# Designing a minibinder against a Kaumoebavirus Orf172 domain protein

An exposed β-strand poses a particular chemical problem. Its backbone offers hydrogen bonds that almost any partner strand could satisfy, so recognition also depends on fitting the side chains around it. The site on this target, the Bacteriophage T5 Orf172 DNA-binding domain-containing protein from Kaumoebavirus, combined such a strand with neighboring helices bearing both hydrophobic and charged residues.

Target sequence: MEYVYLVRKEIAAKEGAPVCKIGRTSGKPWNRVNTYGDCEIFFVWQVADSKAVERILKKEFRARFQSIKTFGNPQEDFAGDIEEMKKIFMNTVINSTSSTPST

Starting 82-residue minibinder: QLYIMPFGGMSTKEIKKIAKLFDKAEKSKDPKKKEKLEKKGMKELKKLPPEQQNAVYAMVTGEIPNADSLNRKALKYYKKLQ

Predicted structure:
């Protein structure tokens, strides 16, 4: 089973930084999310193709929010309005999964 | 096959305890120890608000209980955002 998620890492939460992370997994969602340390979890959503949905999510987030990549860290975070991130995440996932599957 | 786990900013600290119990149960070869650990995991899970219990169980075990109920809650929340 495959999932996409929206989380806020503990370091961002402690600093009051409006920063979130989008990710995907093909395993138990806990196994992936726990690797970030303590997190605030907003959504974990089952999808048919987590790679495709994550790609769409990051494209939408890059268009609307500030992309952050730290040197030596391949992970990408997003800064902006957390409530808008929640809305965009849900809308993007629902829109990308509501059509009939096709190649 | 689609569902939301709307944690509302739930911290992973409480989930970690539940996850450890179910992981130990999954790895146990002794049926009695496995049952004891699963019962303890369920006890901790039931301390959570009822609306979070199914989502947390799915998150830590990979099994999706009551998927239709989770999907209905997800669609309700989506409609509120509209």
């Amino acid at each position: 089973m495959e999932y996409v998620y929206l989380v806020r890492k503990e370091i961002a939460a402690k600093e009051g930084a409006p920063v979130c992370k989008i990710g995907r997994t093909s395993g138990k969602p806990w196994n992936r999310v726990n690797t970030y340390g303590d997190c605030e979890i907003f959504f974990v959503w089952q999808v048919a193709d987590s790679k495709a949905v994550e790609r769409i999510l990051k494209k939408e987030f890059r268009a609307r929010f500030q992309s952050i990549k730290t040197f030596g860290n391949p992970q990408e975070d997003f800064a902006g309005d957390i409530e808008e991130m929640k809305k965009i995440f849900m809308n993007t996932v629902i829109n990308s999964t509501s059509s009939t599957p096709s190649t | 096959q689609l569902y939301i786990m709307p944690f509302g900013g739930m911290s992973t600290k409480e989930i970690k305890k539940i996850a450890k119990l179910f992981d130990k149960a999954e790895k146990s070869k002794d049926p009695k120890k496995k049952e004891k650990l699963e019962k303890k995991g369920m006890k901790e899970l039931k301390k959570l608000p009822p609306e979070q219990q199914n989502a947390v169980y799915a998150m830590v075990t990979g099994e999706i209980p009551n998927a239709d109920s989770l999907n209905r809650k997800a669609l309700k929340y989506y409609k509120k955002l509209q």

All structures and effects on binding described here were computed predictions, and none was measured.

In the starting model, the binder's N-terminal segment ran along the target's strand from Cys39 to Gln46. Its first and third helices gathered around the target's Trp30, and its fourth lay against the target's Met90. A script chose the mutations, and each design was compared with the best so far, here called the working design.

## G8D

G8D was predicted to bind about as well as the starting design. The binder's Gly8, in a loop between two short strands, had only grazed the target's Ile41 and Phe42. Aspartate made a backbone hydrogen bond with Phe42 and a salt bridge with the target's Lys86. The charges were complementary, but exposed ion pairs often barely repay the cost of shedding water. The mutation was set aside.

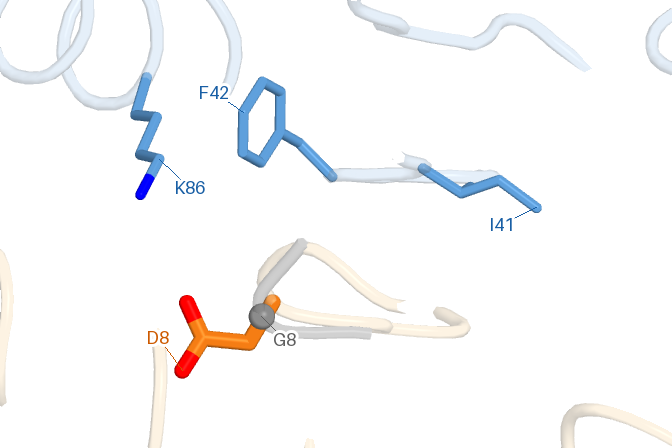
G8D beside the target's Ile41, Phe42 and Lys86, with the old side chain in gray, the new one in orange and target residues in blue. Dashes in these pictures mark polar contacts in a single prediction; the text goes by what most predictions agree on, which may be fewer bonds.

## P6V

With P6V, the binder was predicted to bind better. Pro6, in its first strand, had made only glancing contact with the target's Phe42 and Phe43, whereas valine packed against Phe43. Proline fits poorly in most strands and β-branched valine fits well, so both backbone geometry and packing may have contributed. Elsewhere, the binder's Leu81 gained a backbone hydrogen bond to the target's Lys87, and its Gln82 lost a hydrogen bond to Asn91. This became the working design.

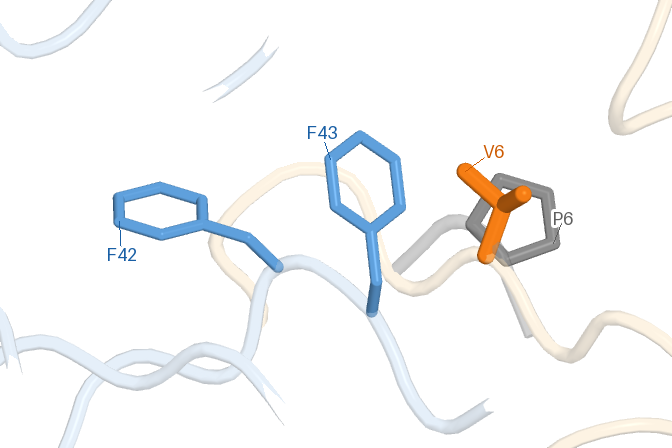
P6V with the target's Phe42 and Phe43.

## T12Y

T12Y was predicted to bind worse. Thr12, in the binder's first helix, had nestled against the target's Trp30, Cys39 and Ile41 and hydrogen-bonded to the Cys39 backbone. Tyrosine kept Trp30 but reached toward Asn34, Gly37 and Asp38, hydrogen-bonding to Asn34. The binder's Lys13 also lost its contacts with the target's Glu10 and Asp38. The ring was probably too large for the space, and threonine stayed.

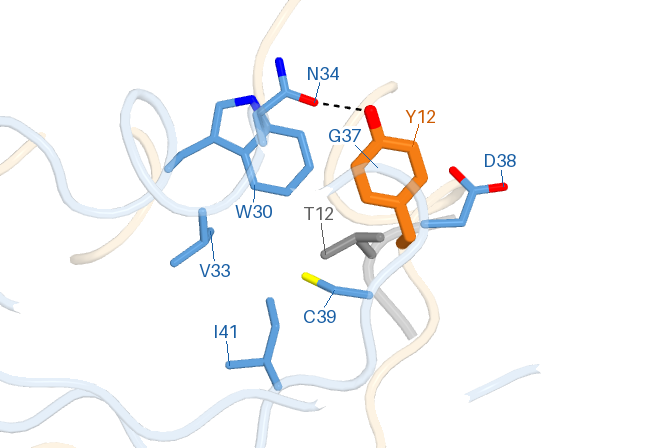
T12Y among the target's Trp30, Val33, Asn34, Gly37, Asp38, Cys39 and Ile41.

## M59F

Predicted binding was essentially unchanged by M59F. From the binder's third helix, Met59 had lain against the target's Pro29, Trp30, Val33 and Ile41, with a backbone hydrogen bond to Trp30. Phenylalanine preserved all of this and reached Val44, although the binder's Val60 slipped off Trp30. The patch apparently accepted either large hydrophobic residue, and methionine was retained.

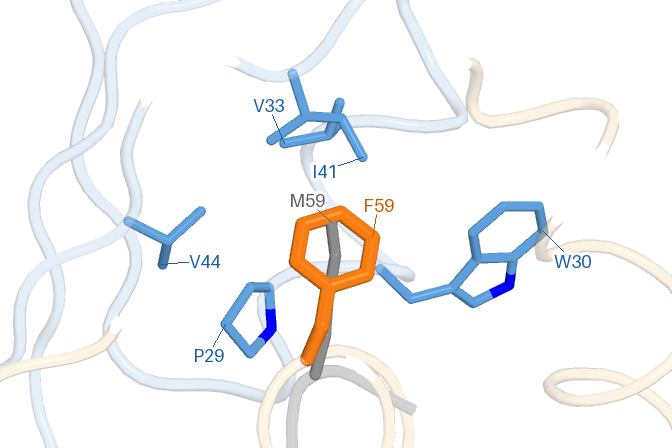
M59F against the target's Pro29, Trp30, Val33, Ile41 and Val44.

## T61W

The T61W design was predicted to bind worse. Thr61, also in the third helix, had merely brushed the target's Lys28, and tryptophan did no more. Despite small gains elsewhere, the binder lost the backbone hydrogen bond from Met5 to the target's Val44, the salt bridge from Glu26 to Lys28, and the packing of Val60 on Trp30. Accommodating the indole may have shifted the binder, and the mutation was dropped.

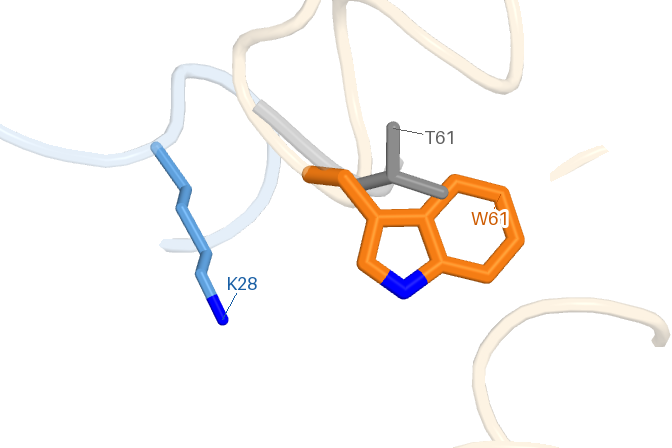
T61W near the target's Lys28.

## M5L

M5L made no appreciable difference to predicted binding. Like methionine, leucine at this first-strand position packed on the target's Tyr3 and Val44 and paired with the Val44 backbone. Exchanging similarly sized hydrophobic residues left the contacts intact, and the working design kept Met5.

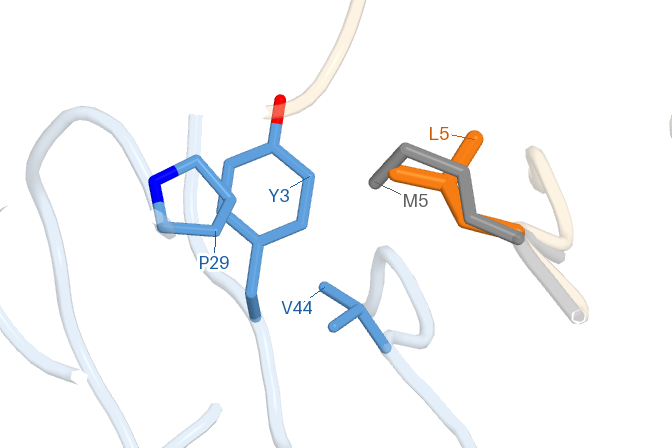
M5L with the target's Tyr3, Pro29 and Val44.

## L2A/T12P

L2A/T12P was predicted to bind about the same as the working design. Near the binder's N-terminus, alanine touched the target's Thr97, as Leu2 by then did. Pro12 packed on the target's Trp30, Asp38 and Cys39 but, having neither an amide hydrogen nor a hydroxyl, gave up threonine's hydrogen bonds to Cys39. Since tyrosine had lost those too, its poorer showing more likely reflected bulk, though the accompanying L2A clouded the comparison. Neither mutation was kept.

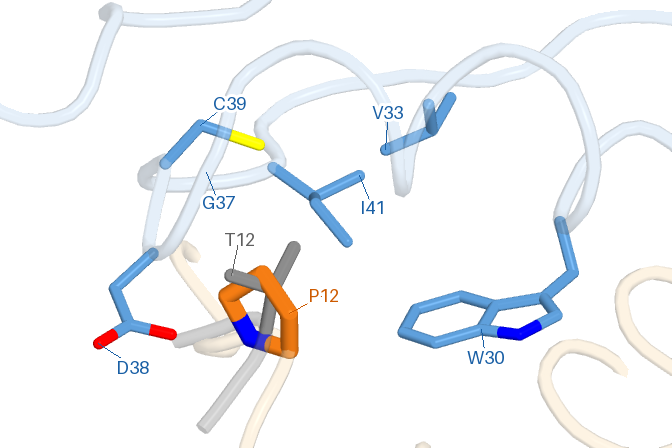
T12P among the target's Trp30, Val33, Gly37, Asp38, Cys39 and Ile41.

## L2N

L2N also left predicted binding where it was. Asparagine replaced leucine's packing on the target's Thr97 with a hydrogen bond to that residue. This terminal position seemed to have little need of a hydrophobic side chain, and the working design was unchanged.

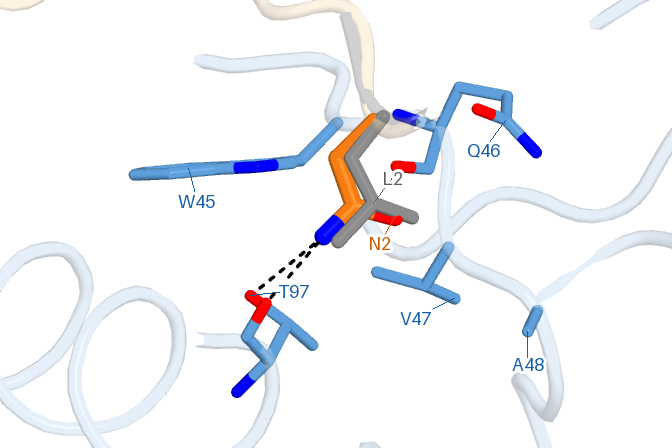
L2N with the target's Trp45, Gln46, Val47, Ala48 and Thr97.

## Y3F

Removing a hydroxyl with Y3F had no clear effect on predicted binding. Both rings, carried on the binder's first strand, lay against the target's Gln46, and the backbone hydrogen bond to that residue persisted. The hydroxyl appeared dispensable here, but tyrosine remained.

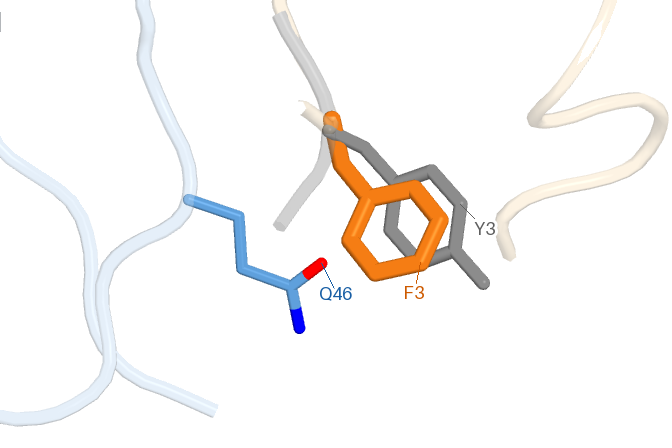
Y3F beside the target's Gln46.

## V60I

V60I was predicted to bind comparably. The binder's Val60 had packed on the target's Trp30, while the larger isoleucine only skimmed Trp30 and Lys28. Loosening this contact at no evident cost suggested that it was peripheral. The mutation was not adopted.

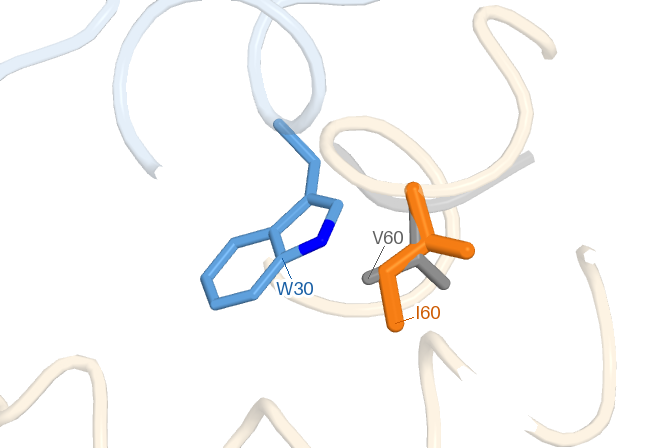
V60I beside the target's Trp30.

## M59E/V60M

The M59E/V60M design was predicted to bind far worse. Met59 had covered the hydrophobic patch around the target's Trp30, with Val60 alongside, but the mutant could not be placed reliably on the target, so its contacts could not be read. Putting a carboxylate on a patch that had accepted methionine and phenylalanine was the likelier cause, although neither mutation was tested alone. Both were discarded.

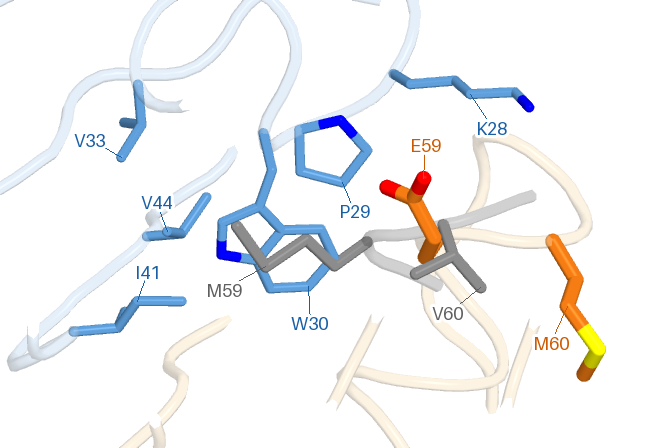
M59E/V60M with the target's Lys28, Pro29, Trp30, Val33, Ile41 and Val44.

## Y3N

For Y3N, predicted binding held steady. Asparagine retained the packing and backbone pairing with the target's Gln46 and added another hydrogen bond to it. With tyrosine, phenylalanine and asparagine all equivalent, this binder position probably contributed mainly through its backbone. Tyr3 again stayed.

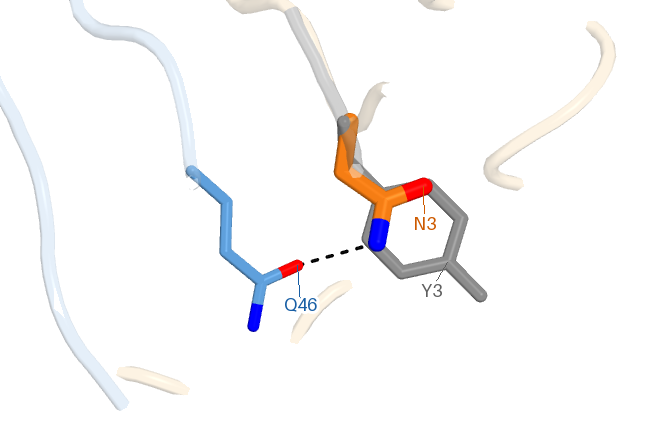
Y3N beside the target's Gln46.

## V6F

V6F was predicted to bind neither better nor worse. Phenylalanine packed on the target's Phe43, as valine had. The larger ring brought no advantage, consistent with the earlier gain having come from replacing proline with a strand-compatible hydrophobic residue. Valine was retained.

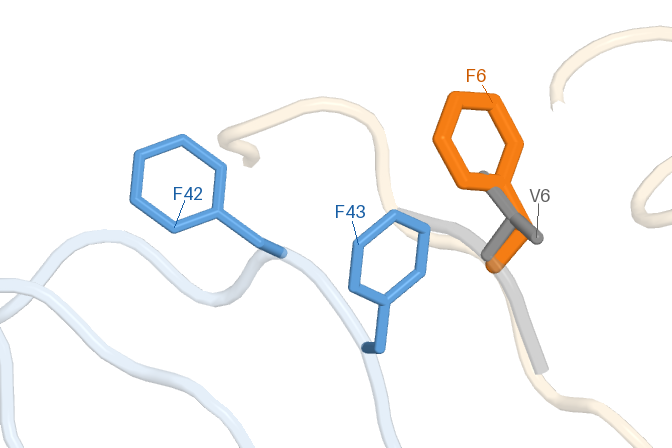
V6F with the target's Phe42 and Phe43.

## L2N/G8D

Combined, L2N/G8D was predicted to bind better. Asn2 packed on the target's Thr97 as leucine had, without the hydrogen bond seen earlier. Asp8 again replaced glycine's faint contacts with a backbone hydrogen bond to the target's Phe42 and a salt bridge to Lys86. The binder's Ile4 also gained contact with the target's Val93.

Each mutation had been neutral alone, though G8D had been tested before Val6 was present, so neither could be given sole credit. Small effects at both ends of the strand may have added up. The pair entered the working design.

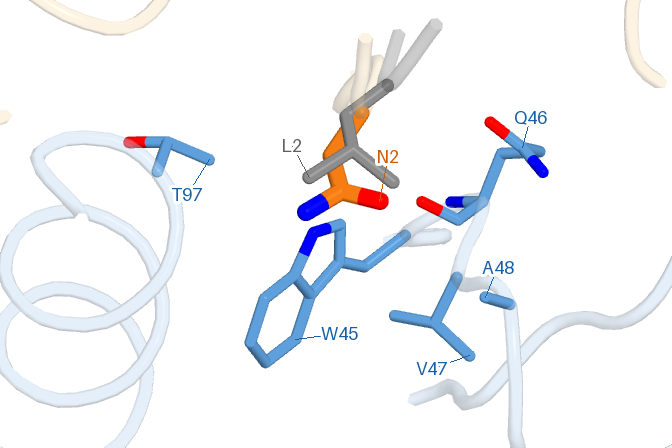
L2N in the double mutant, with the target's Trp45, Gln46, Val47, Ala48 and Thr97.

## M5L with Asn2 and Asp8 present

In this background, M5L was predicted to bind better. Leucine kept methionine's packing and backbone hydrogen bond with the target's Val44 but no longer touched the target's Tyr3. Instead, the binder's own Tyr3 packed against that ring and hydrogen-bonded to the residue, while the binder's Leu81 lost its hydrogen bond to Lys87. The shorter leucine may have let the tyrosines meet, an arrangement absent when M5L was first tried. Leu5 was carried forward.

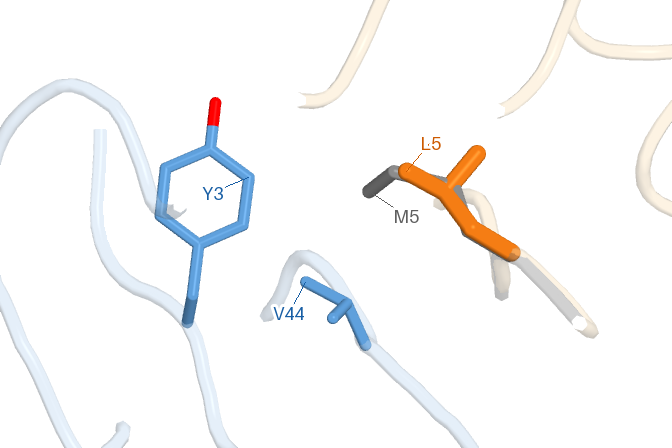
M5L with the target's Tyr3 and Val44.

## I4L/D23N

I4L/D23N was predicted to bind worse. Ile4, in the binder's first strand, had packed on the target's Trp45, Met90 and Val93. Leucine kept Trp45 and picked up Phe43 but lost the two helical residues, and the contact between the tyrosines disappeared. In the binder's first helix, Asp23 had made no consistent contact, and asparagine only grazed the target's Lys28, Trp30 and Asn31. The altered packing pointed to I4L, but the pair could not separate the effects. Neither was kept.

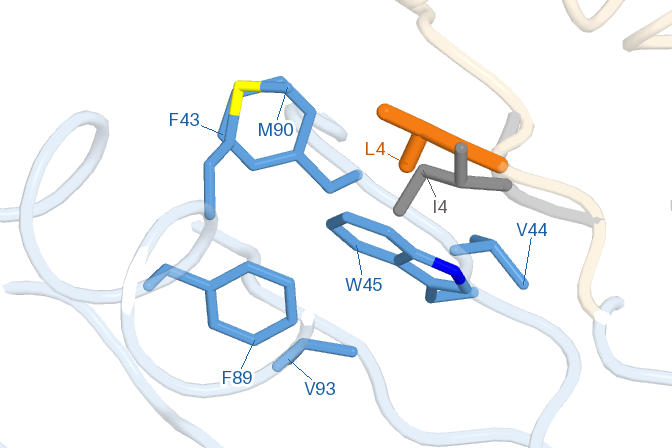
I4L among the target's Phe43, Val44, Trp45, Phe89, Met90 and Val93.

## I4M

On its own, I4M was predicted to bind far worse. Methionine retained the target's Trp45 and Met90 but, like leucine, exchanged Val93 for Phe43. Both replacements lacked isoleucine's β-branch, which may have steadied the strand and directed the side chain toward Val93. The modest change in contacts did not fully explain so large a drop. Ile4 stayed.

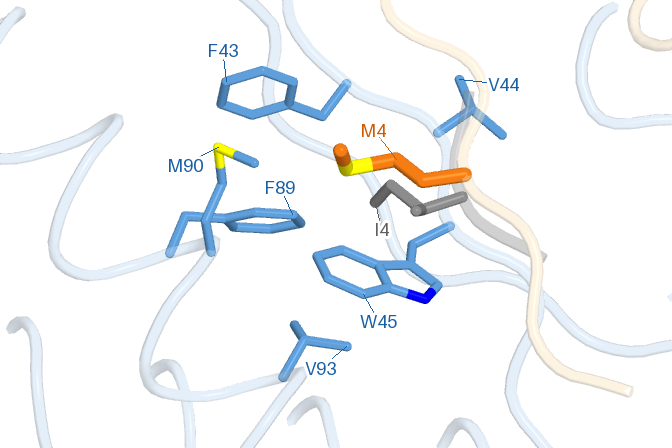
I4M among the target's Phe43, Val44, Trp45, Phe89, Met90 and Val93.

## The final design

The best design carried L2N/M5L/P6V/G8D, all in the N-terminal segment. It was predicted to bind far better than the starting design, and its interface was modelled with confidence.

Final sequence: QNYILVFDGMSTKEIKKIAKLFDKAEKSKDPKKKEKLEKKGMKELKKLPPEQQNAVYAMVTGEIPNADSLNRKALKYYKKLQ

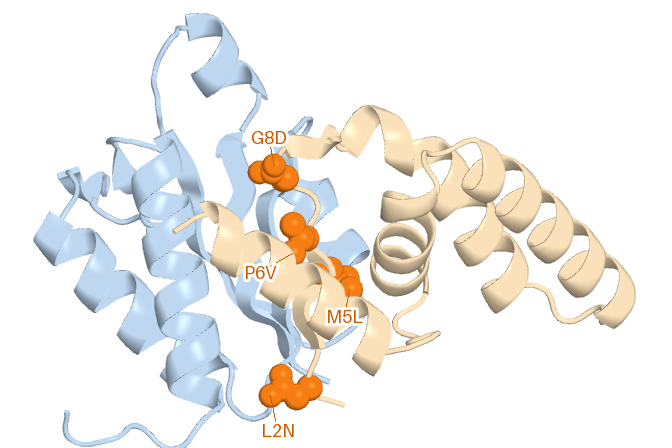
The final complex, with the target in pale blue, the binder in pale orange and side chains that differ from the start as orange spheres.

## What this target wants from a binder

The predictions favored a binder that paired its backbone with the target's Ile41, Phe42, Val44 and Gln46 and added well-fitted hydrophobic side chains. Binder position 4 did best with isoleucine against the target's Trp45, Met90 and Val93. Position 6 preferred valine or phenylalanine to proline over Phe43. Leu5 against Val44 helped once Asn2 and Asp8 were present, the latter pairing with the target's Lys86. Positions 2 and 3 tolerated varied side chains.

Around the target's Trp30, the models favored a large hydrophobic residue at binder position 59 and a compact one at 12. The binder's Lys16 and Glu26 formed flanking salt bridges with the target's Asp38 and Lys28, and its Tyr78 and Leu81 covered Met90, although these positions were never varied.

The predictions argued against bulky aromatics at binder positions 12 and 61, methionine and probably leucine at 4, and probably a negative charge at 59. An added hydrogen bond or salt bridge alone was no assurance of better predicted binding, and some mutations helped only in combination.